A surface made largely of beta strands, with aromatic rings and methionines lying among charged residues and loops, poses a mixed chemical problem. A binder has to cover nonpolar side chains without leaving polar groups cut off from both water and partners. Here the surface belongs to a DUF1579 domain-containing protein from Sphingomonadaceae, and the binder is a nanobody.

Target: MTPSLALFVALQAAAPESAPPALAPELQPLAFLVGSCWRATFPGTAIVNTHCYSAMHGGRHVRNRHIVEGAPGPYSGETIFRWDPERAQIRYDYWGSDGGYSTGTVVATDDGLSFPEESYLGVRGQRLTMRAAMRDVGPEGYEGSSEMREGEGWREMWRMRFTRIGPAPAGD

Starting nanobody: DVQLQESGGGLVQAGGSLRLSCAASGSLSDFSSVGWWRQAPGKEREFVARILYDGTKDLADSVKGRFTISIDSAENTLALQMNRLKPEDTAVYYCFAFISNYYWGQGTQVTVSS

Computed backbone of the complex, before any changes:
């Protein structure tokens, strides 16, 4: 096995840089999510959390919609990702069906995505700080996790494996 | 790294009462909902009761009129008062908190003997 062969494999894995014309260059870190739905099950329950990612506005935005089902009164949420040219960052806004709202940023990592600090605003005006990650990303799944700020440190809230379950509906 | 700690489980005779508590390191009022699920031997975990962010309380039909859910804001604890217990209430009871996703405690065993 030669370095040239390993380089060809790496180039083929990176060949999706010719990613769909519907996704802006600055949003390419999100490309692996776009076009697919991903699901995780809460251990020991029939509760599932399904996230679907789609391109919007000629690829200038990415929409994520998710639904948590299998519990009384399903919960849903929506995220819109965009490029912030002023700060040179991918930013997002999240709206939950309970009226909660979050904002944050996304950065690419070696094996997925980091969501370094999310600001949550609840309907009663309460504020929380969270962070999240997607790791071990592949075509069939990724590991998602979330932590909540607690004092000067972080406490893990959840860690779950999301599996690709099919194509996403159109974003717009 | 458990943020939620259940207590108050144990063995009780049918018709008896137990009070479960769940202590949290963060403010319980910060979550979209908090509550309890339970898992009986050989069954999937099932919903018991919750308090929503607006104070609304939802209880499973199987426990309505027997169980009461409450938050003690001063103690930052979630409580489940269980009255007129039946053998069918035997389960591990899990405290949960929800903010766009679920976070669970480790569970406490409740055993109701006939």
């Amino acid at each position: 096995m030669t370095p040239s062969l390993a380089l060809f494999v790496a180039l083929q894995a990176a060949a999706p840089e010719s990613a769909p014309p519907a996704l802006a260059p600055e949003l390419q870190p999100l490309a692996f999510l776009v076009g697919s739905c991903w699901r995780a099950t809460f251990p020991g329950t029939a509760i599932v959390n399904t996230h679907c990612y789609s391109a919007m506005h000629g690829g200038r935005h990415v929409r994520n919609r998710h639904i948590v089902e299998g519990a009384p009164g399903p919960y849903s949420g929506e995220t819109i990702f965009r490029w912030d040219p002023e700060r040179a960052q991918i930013r997002y806004d999240y709206w939950g069906s309970d009226g909660g709202y979050s904002t944050g940023t996304v950065v690419a990592t070696d094996d997925g995505l980091s969501f370094p600090e999310e600001s949550y605003l609840g309907v009663r005006g309460q504020r929380l700080t969270m962070r999240a990650a997607m790791r071990d990303v592949g075509p069939e799944g990724y590991e998602g996790s979330s932590e909540m700020r607690e004092g000067e440190g972080w406490r893990e809230m959840w860690r779950m494996r999301f599996t690709r379950i099919g194509p996403a509906p159109a974003g717009d | 790294d458990v943020q939620l700690q259940e207590s108050g489980g144990g063995l009780v005779q049918a018709g008896g009462s137990l009070r479960l508590s769940c202590a949290a390191s963060g403010s319980l009022s910060d979550f979209s909902s908090v509550g309890w699920w339970r898992q009986a031997p050989g069954k999937e975990r099932e919903f018991v009761a919750r308090i929503l962010y607006d104070g609304t309380k939802d209880l499973a039909d199987s426990v309505k009129g027997r169980f009461t859910i409450s938050i003690d804001s001063a103690e930052n604890t979630l409580a489940l008062q269980m009255n007129r217990l039946k053998p069918e209430d035997t389960a591990v009871y899990y405290c949960f908190a929800f903010i766009s996703n679920y976070y669970w405690g480790q569970g406490t065993q409740v055993t109701v003997s006939s």

Every structure, and every gain, loss or neutral result, is computed rather than measured. Numbering is sequential along each chain, not an antibody scheme. Mutations are always in the binder, and each variant is built from and compared with the reference, the best design so far.

## Variant 1: G26H

G26H is predicted to be beneficial. In CDR1, Gly26 only grazes target Glu150, whereas histidine rests against both Glu150 and Met148. Binder Trp104 also gains contact with target Phe42. The ring probably covers surface that glycine, lacking a side chain, leaves open. This variant becomes the reference.

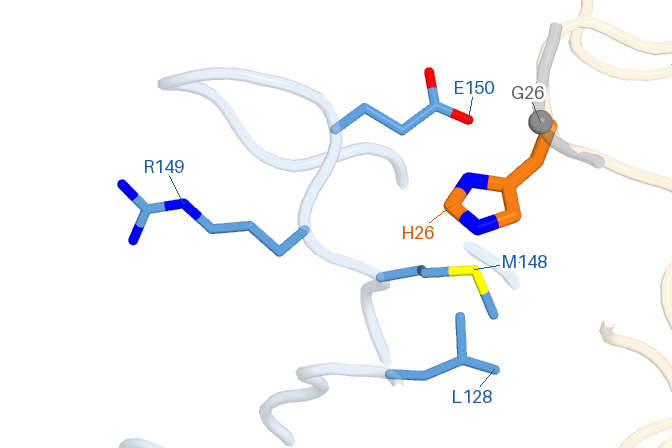
G26H near target Leu128, Met148 and Glu150, with the old residue gray, the new one orange and target residues blue. The close-ups each come from a single predicted structure, whose polar contacts are dashed; the text goes by what most predictions agree on, which may be fewer bonds.

## Variant 2: D30T+F31I+F98W

With D30T+F31I+F98W, computed binding goes down sharply. The binder shifts: Trp98 in CDR3 meets target Phe42 and Trp158 instead of Val68 and Tyr75. In CDR1, Ile31 loses the phenylalanine's contacts with target Met148 and Met157, and Thr30 leaves target Leu128. The indole may be too bulky for the original seat, but no mutation is isolated.

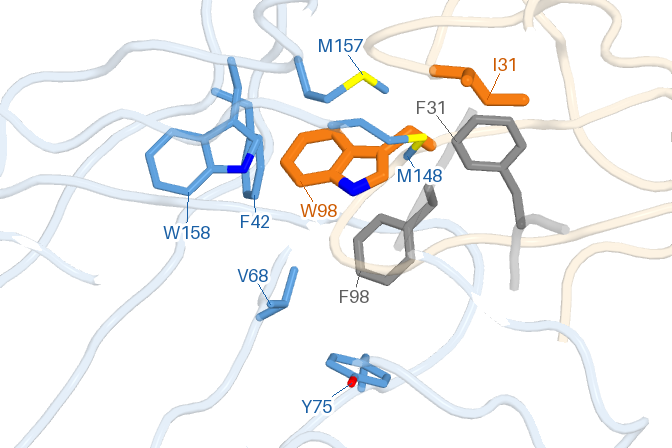
F98W and F31I with target Phe42, Val68, Tyr75, Met148, Met157 and Trp158.

## Variant 3: D30K+Y103F

D30K+Y103F is computed to be strongly unfavorable. In the reference, Asp30 lies against target Leu128 and Tyr103 against target Met157. The variant cannot be placed reliably, so there are no new contacts to explain the loss.

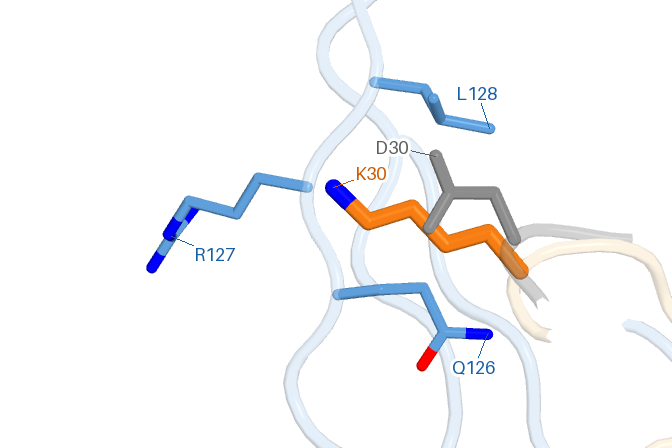
D30K overlaid on the reference pose, beside target Gln126, Arg127 and Leu128.

## Variant 4: Y53D+Y102S+Y103G

Y53D+Y102S+Y103G is predicted to bind far more weakly, and no dependable binding arrangement emerges. In the reference, Tyr53 in CDR2 touches target Asp98 and Val123, Tyr102 covers target Phe42, Ile47 and Val68, and Tyr103 meets target Met157. Removing three rings together probably sacrifices too much packing surface.

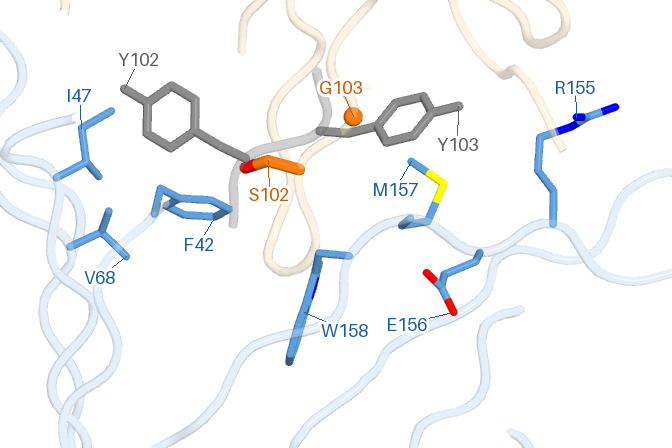
Y102S and Y103G overlaid on the reference pose, with target Phe42, Ile47, Val68 and Met157.

## Variant 5: D30K

D30K alone is predicted to be strongly deleterious. The binder adopts a different pose, with residue 30 against target Pro72 instead of Leu128. A short acidic side chain may suit the target segment bearing Arg124 and Arg127 better than a long cation does. This mutation could by itself account for variant 3.

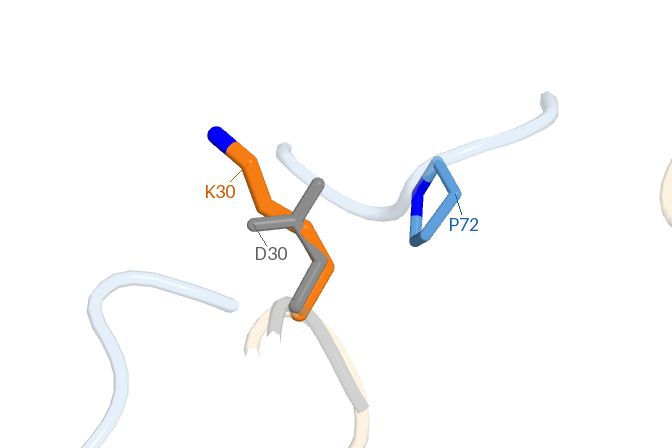
D30K near target Pro72, with the earlier binder overlaid on the variant's pose.

## Variant 6: S100K+Y103F

For S100K+Y103F, computed binding goes up. Where Ser100 touches target Tyr75, lysine stretches along target Tyr94 and Tyr120 and forms a salt bridge with Glu118. Its methylenes suit the rings and its amine suits the carboxylate. Phe103 simply retains the contact with target Met157, so lysine is the likelier contributor, although the two change together. Both enter the reference.

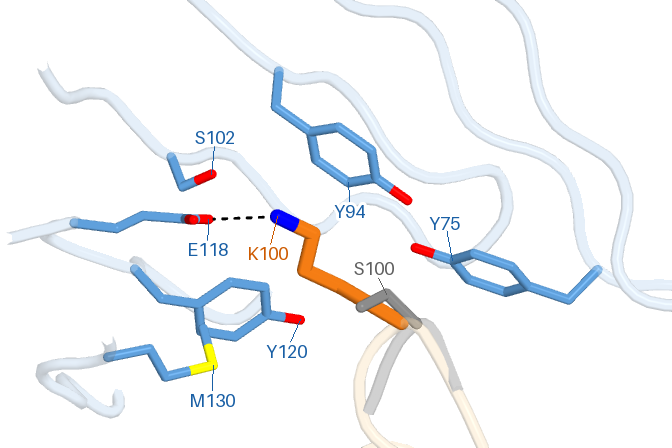
S100K among target Tyr75, Tyr94, Glu118 and Tyr120.

## Variant 7: F31Y+S32P+F103E

F31Y+S32P+F103E is predicted to bind more tightly. Target Arg155 gains a hydrogen bond from Tyr31 and a salt bridge from Glu103, while these binder positions keep their respective contacts with target Met148 and Met157. Pro32 replaces serine's hydrogen bond to target Asp98 with packing. Adding polar partners while preserving nonpolar contact plausibly helps, but the credit cannot be divided. All three are carried forward.

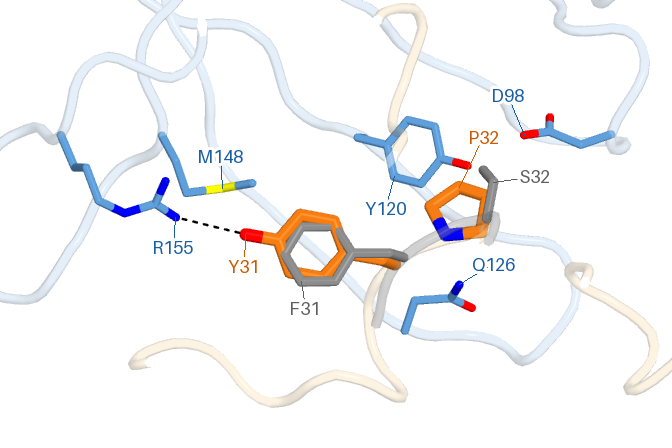
F31Y and S32P with target Asp98, Met148 and Arg155.

## Variant 8: D30N+K100R+Y102W

D30N+K100R+Y102W is computed to be highly unfavorable. Arg100 preserves the salt bridge to target Glu118, but Asn30 loses the backbone hydrogen bond to target Gln126. Trp102 trades target Val68 for Ala71, and binder Phe98 loses Val68 too. Even chemically similar replacements can apparently disturb a close fit, though which matters most is unresolved.

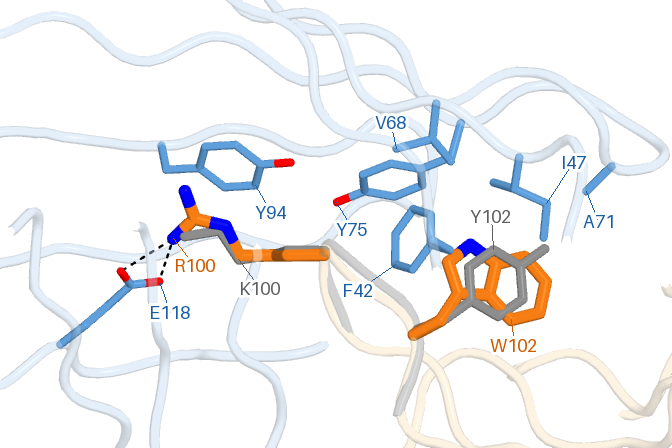
K100R and Y102W with target Phe42, Val68, Ala71, Tyr94 and Glu118.

## Variant 9: F98A

F98A is predicted to bind much more weakly. Binder Phe98 sits against target Val68 and Tyr75, whereas alanine makes no lasting contact. Binder Trp37 and Ile99 also lose target Gly70 and Met157, respectively. The ring seems both to fill space and to support neighboring packing.

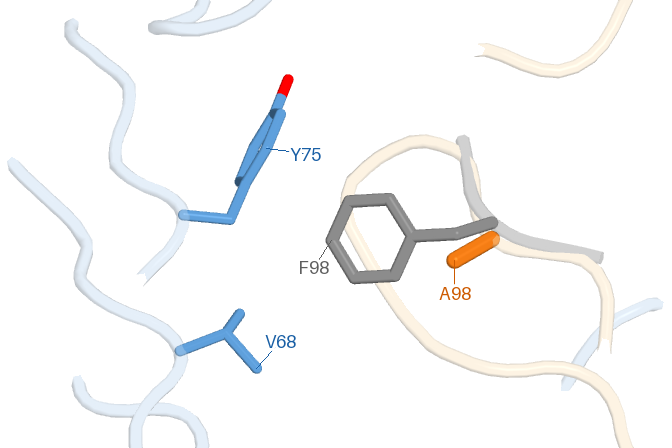
F98A beside target Val68 and Tyr75.

## Variant 10: P32A

With P32A, computed binding goes down. Proline rests on target Asp98, while alanine only brushes Asp98 and Tyr120, and binder Ile99 loses target Met157. Proline may contribute through its larger contact surface or by restraining CDR1.

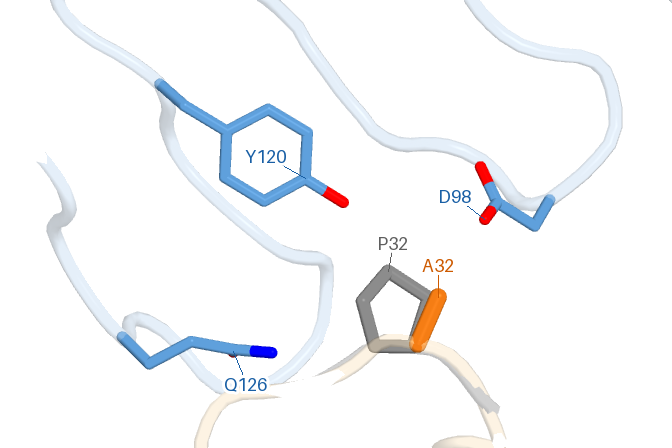
P32A with target Asp98, Tyr120 and Gln126.

## Variant 11: K100L+Y102F

K100L+Y102F is predicted to be severely deleterious. The salt bridge to target Glu118 disappears and the binder shifts. Leu100 occupies the patch around target Phe42 and Val68 that Tyr102 normally covers, while Phe102 moves to target Leu128, Met148 and Met157. Greater hydrophobicity apparently cannot replace polar groups that help position the loop.

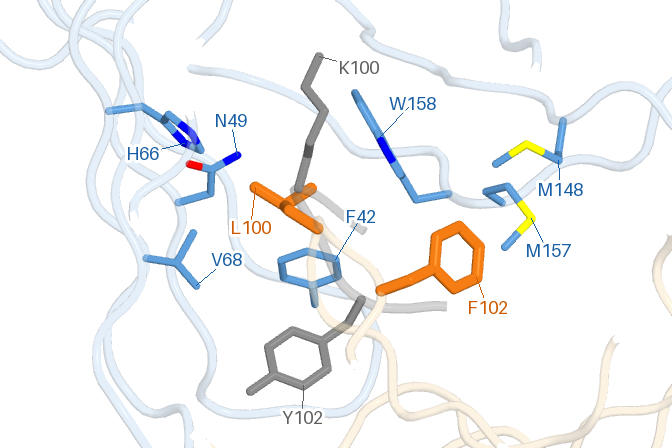
K100L and Y102F with target Phe42, Val68, Met148, Met157 and Trp158.

## Variant 12: K100A

K100A sends computed binding steeply down. Alanine touches target Tyr75 in place of Tyr94 and Glu118, and the pose shifts, costing binder Gln3, His26 and Ser29 contacts. This single mutation supports an anchoring role for lysine, although earlier designs dock with serine here.

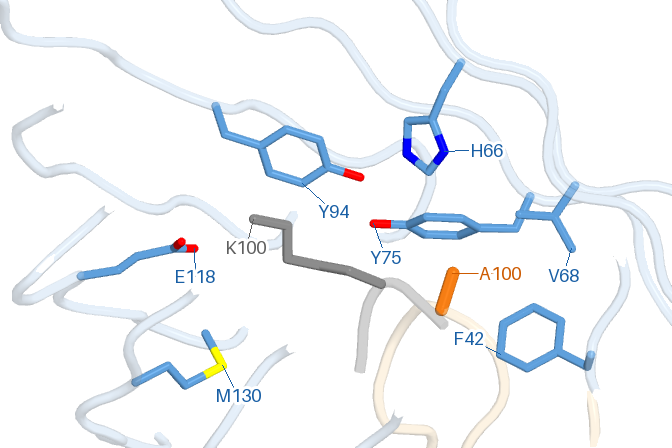
K100A with target Tyr75, Tyr94 and Glu118.

## Variant 13: Y53F+E103Y

Y53F+E103Y is predicted to be neutral. Phe53 keeps the tyrosine's contacts, including the backbone hydrogen bond to target Arg124, so the hydroxyl looks dispensable. Tyr103 stays on target Met157, but target Arg155 loses its salt bridge and its hydrogen bond from Tyr31. New contacts, including a backbone hydrogen bond from binder Asp1 to that arginine, may compensate. The reference is unchanged.

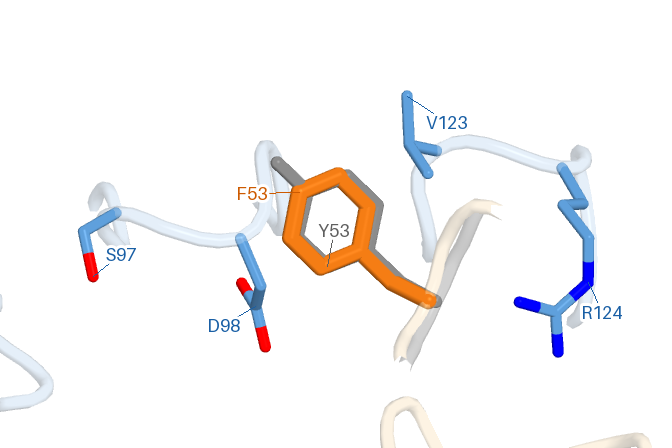
Y53F beside target Ser97, Asp98, Val123 and Arg124.

## Variant 14: H26K+I99K+Y102K

H26K+I99K+Y102K is computed to be very unfavorable and yields no trustworthy pose. All three original residues cover largely nonpolar surface: His26 on target Leu128 and Met148, Ile99 on target Tyr120, Met130 and Met157, and Tyr102 around target Phe42. Burying charges there would probably cost hydration with little in return.

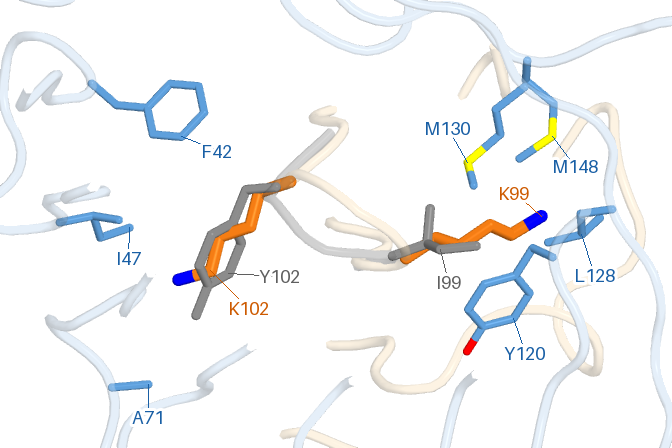
Y102K and I99K overlaid on the reference pose, with target Phe42, Ile47, Tyr120 and Met130.

## Variant 15: I99E

I99E is predicted to bind far more weakly. Isoleucine nestles among target Tyr120, Met130 and Met157. Glutamate instead lies against target Leu128 and Met130, with its charge close to Glu118. Repulsion and the partial burial of a carboxylate are the likely penalties.

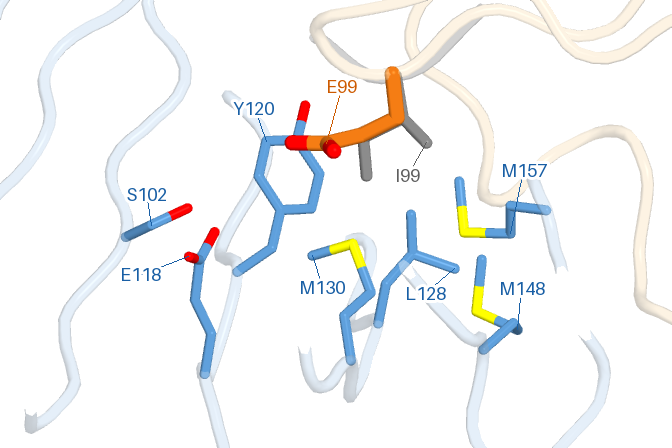
I99E among target Glu118, Tyr120, Leu128, Met130 and Met157.

## Variant 16: Y31F+K100S+N101S

Y31F+K100S+N101S is predicted to be strongly deleterious. The binder docks differently, losing Tyr31's hydrogen bond to target Arg155, Lys100's salt bridge, and Asn101's packing against target Phe42 and Trp158. Ser101 finds hydrogen bonds to target Tyr75 and Asp98, apparently too little to compensate. By analogy with K100A, losing lysine may explain much of the drop.

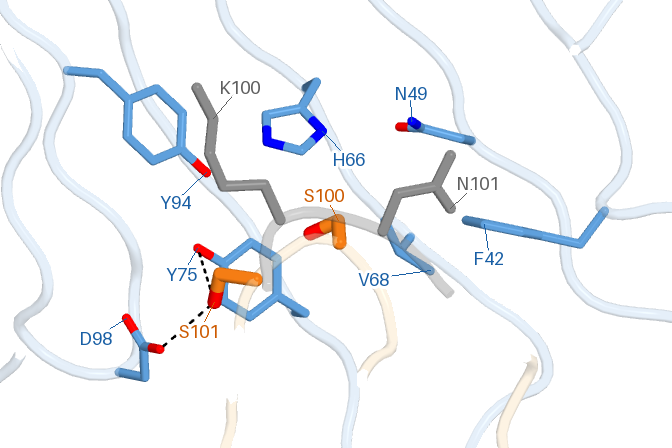
K100S and N101S with target Phe42, His66, Val68, Tyr75, Tyr94 and Asp98.

## Variant 17: P32H+R50Q

With P32H+R50Q, computed binding is essentially unchanged. His32 keeps contact with target Asp98 and adds a hydrogen bond, while Gln50 loses arginine's hydrogen bond to the backbone of target Pro72. The effects may cancel, or both may be small. Neither mutation is kept.

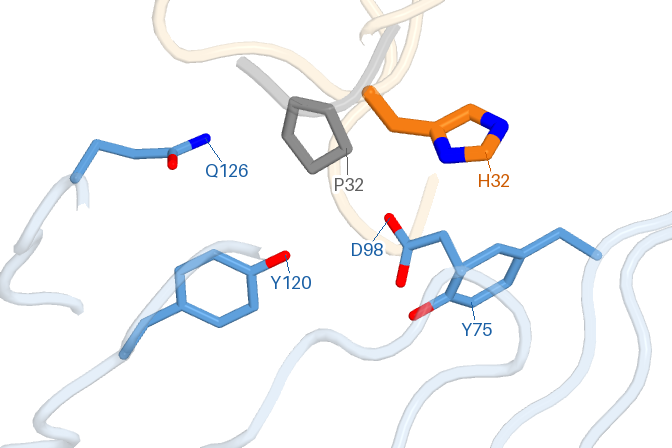
P32H with target Tyr75, Asp98, Tyr120 and Gln126.

## What the predictions favor

The best design is variant 7, which carries G26H+F31Y+S32P+S100K+Y103E relative to the start. It is predicted to bind far more tightly than the starting nanobody, with a confidently modelled interface.

Final nanobody: DVQLQESGGGLVQAGGSLRLSCAASHSLSDYPSVGWWRQAPGKEREFVARILYDGTKDLADSVKGRFTISIDSAENTLALQMNRLKPEDTAVYYCFAFIKNYEWGQGTQVTVSS

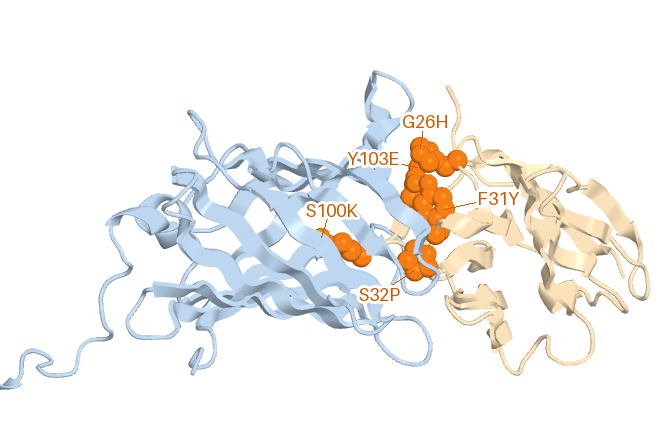
The final complex, with the target pale blue, the binder pale orange and side chains that differ from the start as orange spheres.

The predictions favor a CDR3 that combines nonpolar packing with a well-placed charge. Single mutations give the clearest evidence: a phenyl ring at 98 against target Val68 and Tyr75, a hydrophobic residue at 99 against target Tyr120 and the methionines, and lysine at 100 reaching target Glu118. Tyr102 covers target Phe42, Ile47 and Val68, though it is only changed in combination.

In CDR1, they favor histidine over glycine at 26, aspartate over lysine at 30, and proline over alanine at 32. Tyr31 and Glu103 each pair methionine packing with a polar bond to target Arg155. Binder positions 53 and 103 appear more tolerant when their packing survives. Framework residues Trp37, Arg45, Phe47 and Trp104 extend the interface but remain untested.

The predictions disfavor stripping away interface rings, placing unpartnered charges on nonpolar patches, and bringing an acid near target Glu118. Extra bulk or hydrophobicity offers no assurance either: the favored side chains cover nonpolar surface while bringing their polar ends to a matching partner.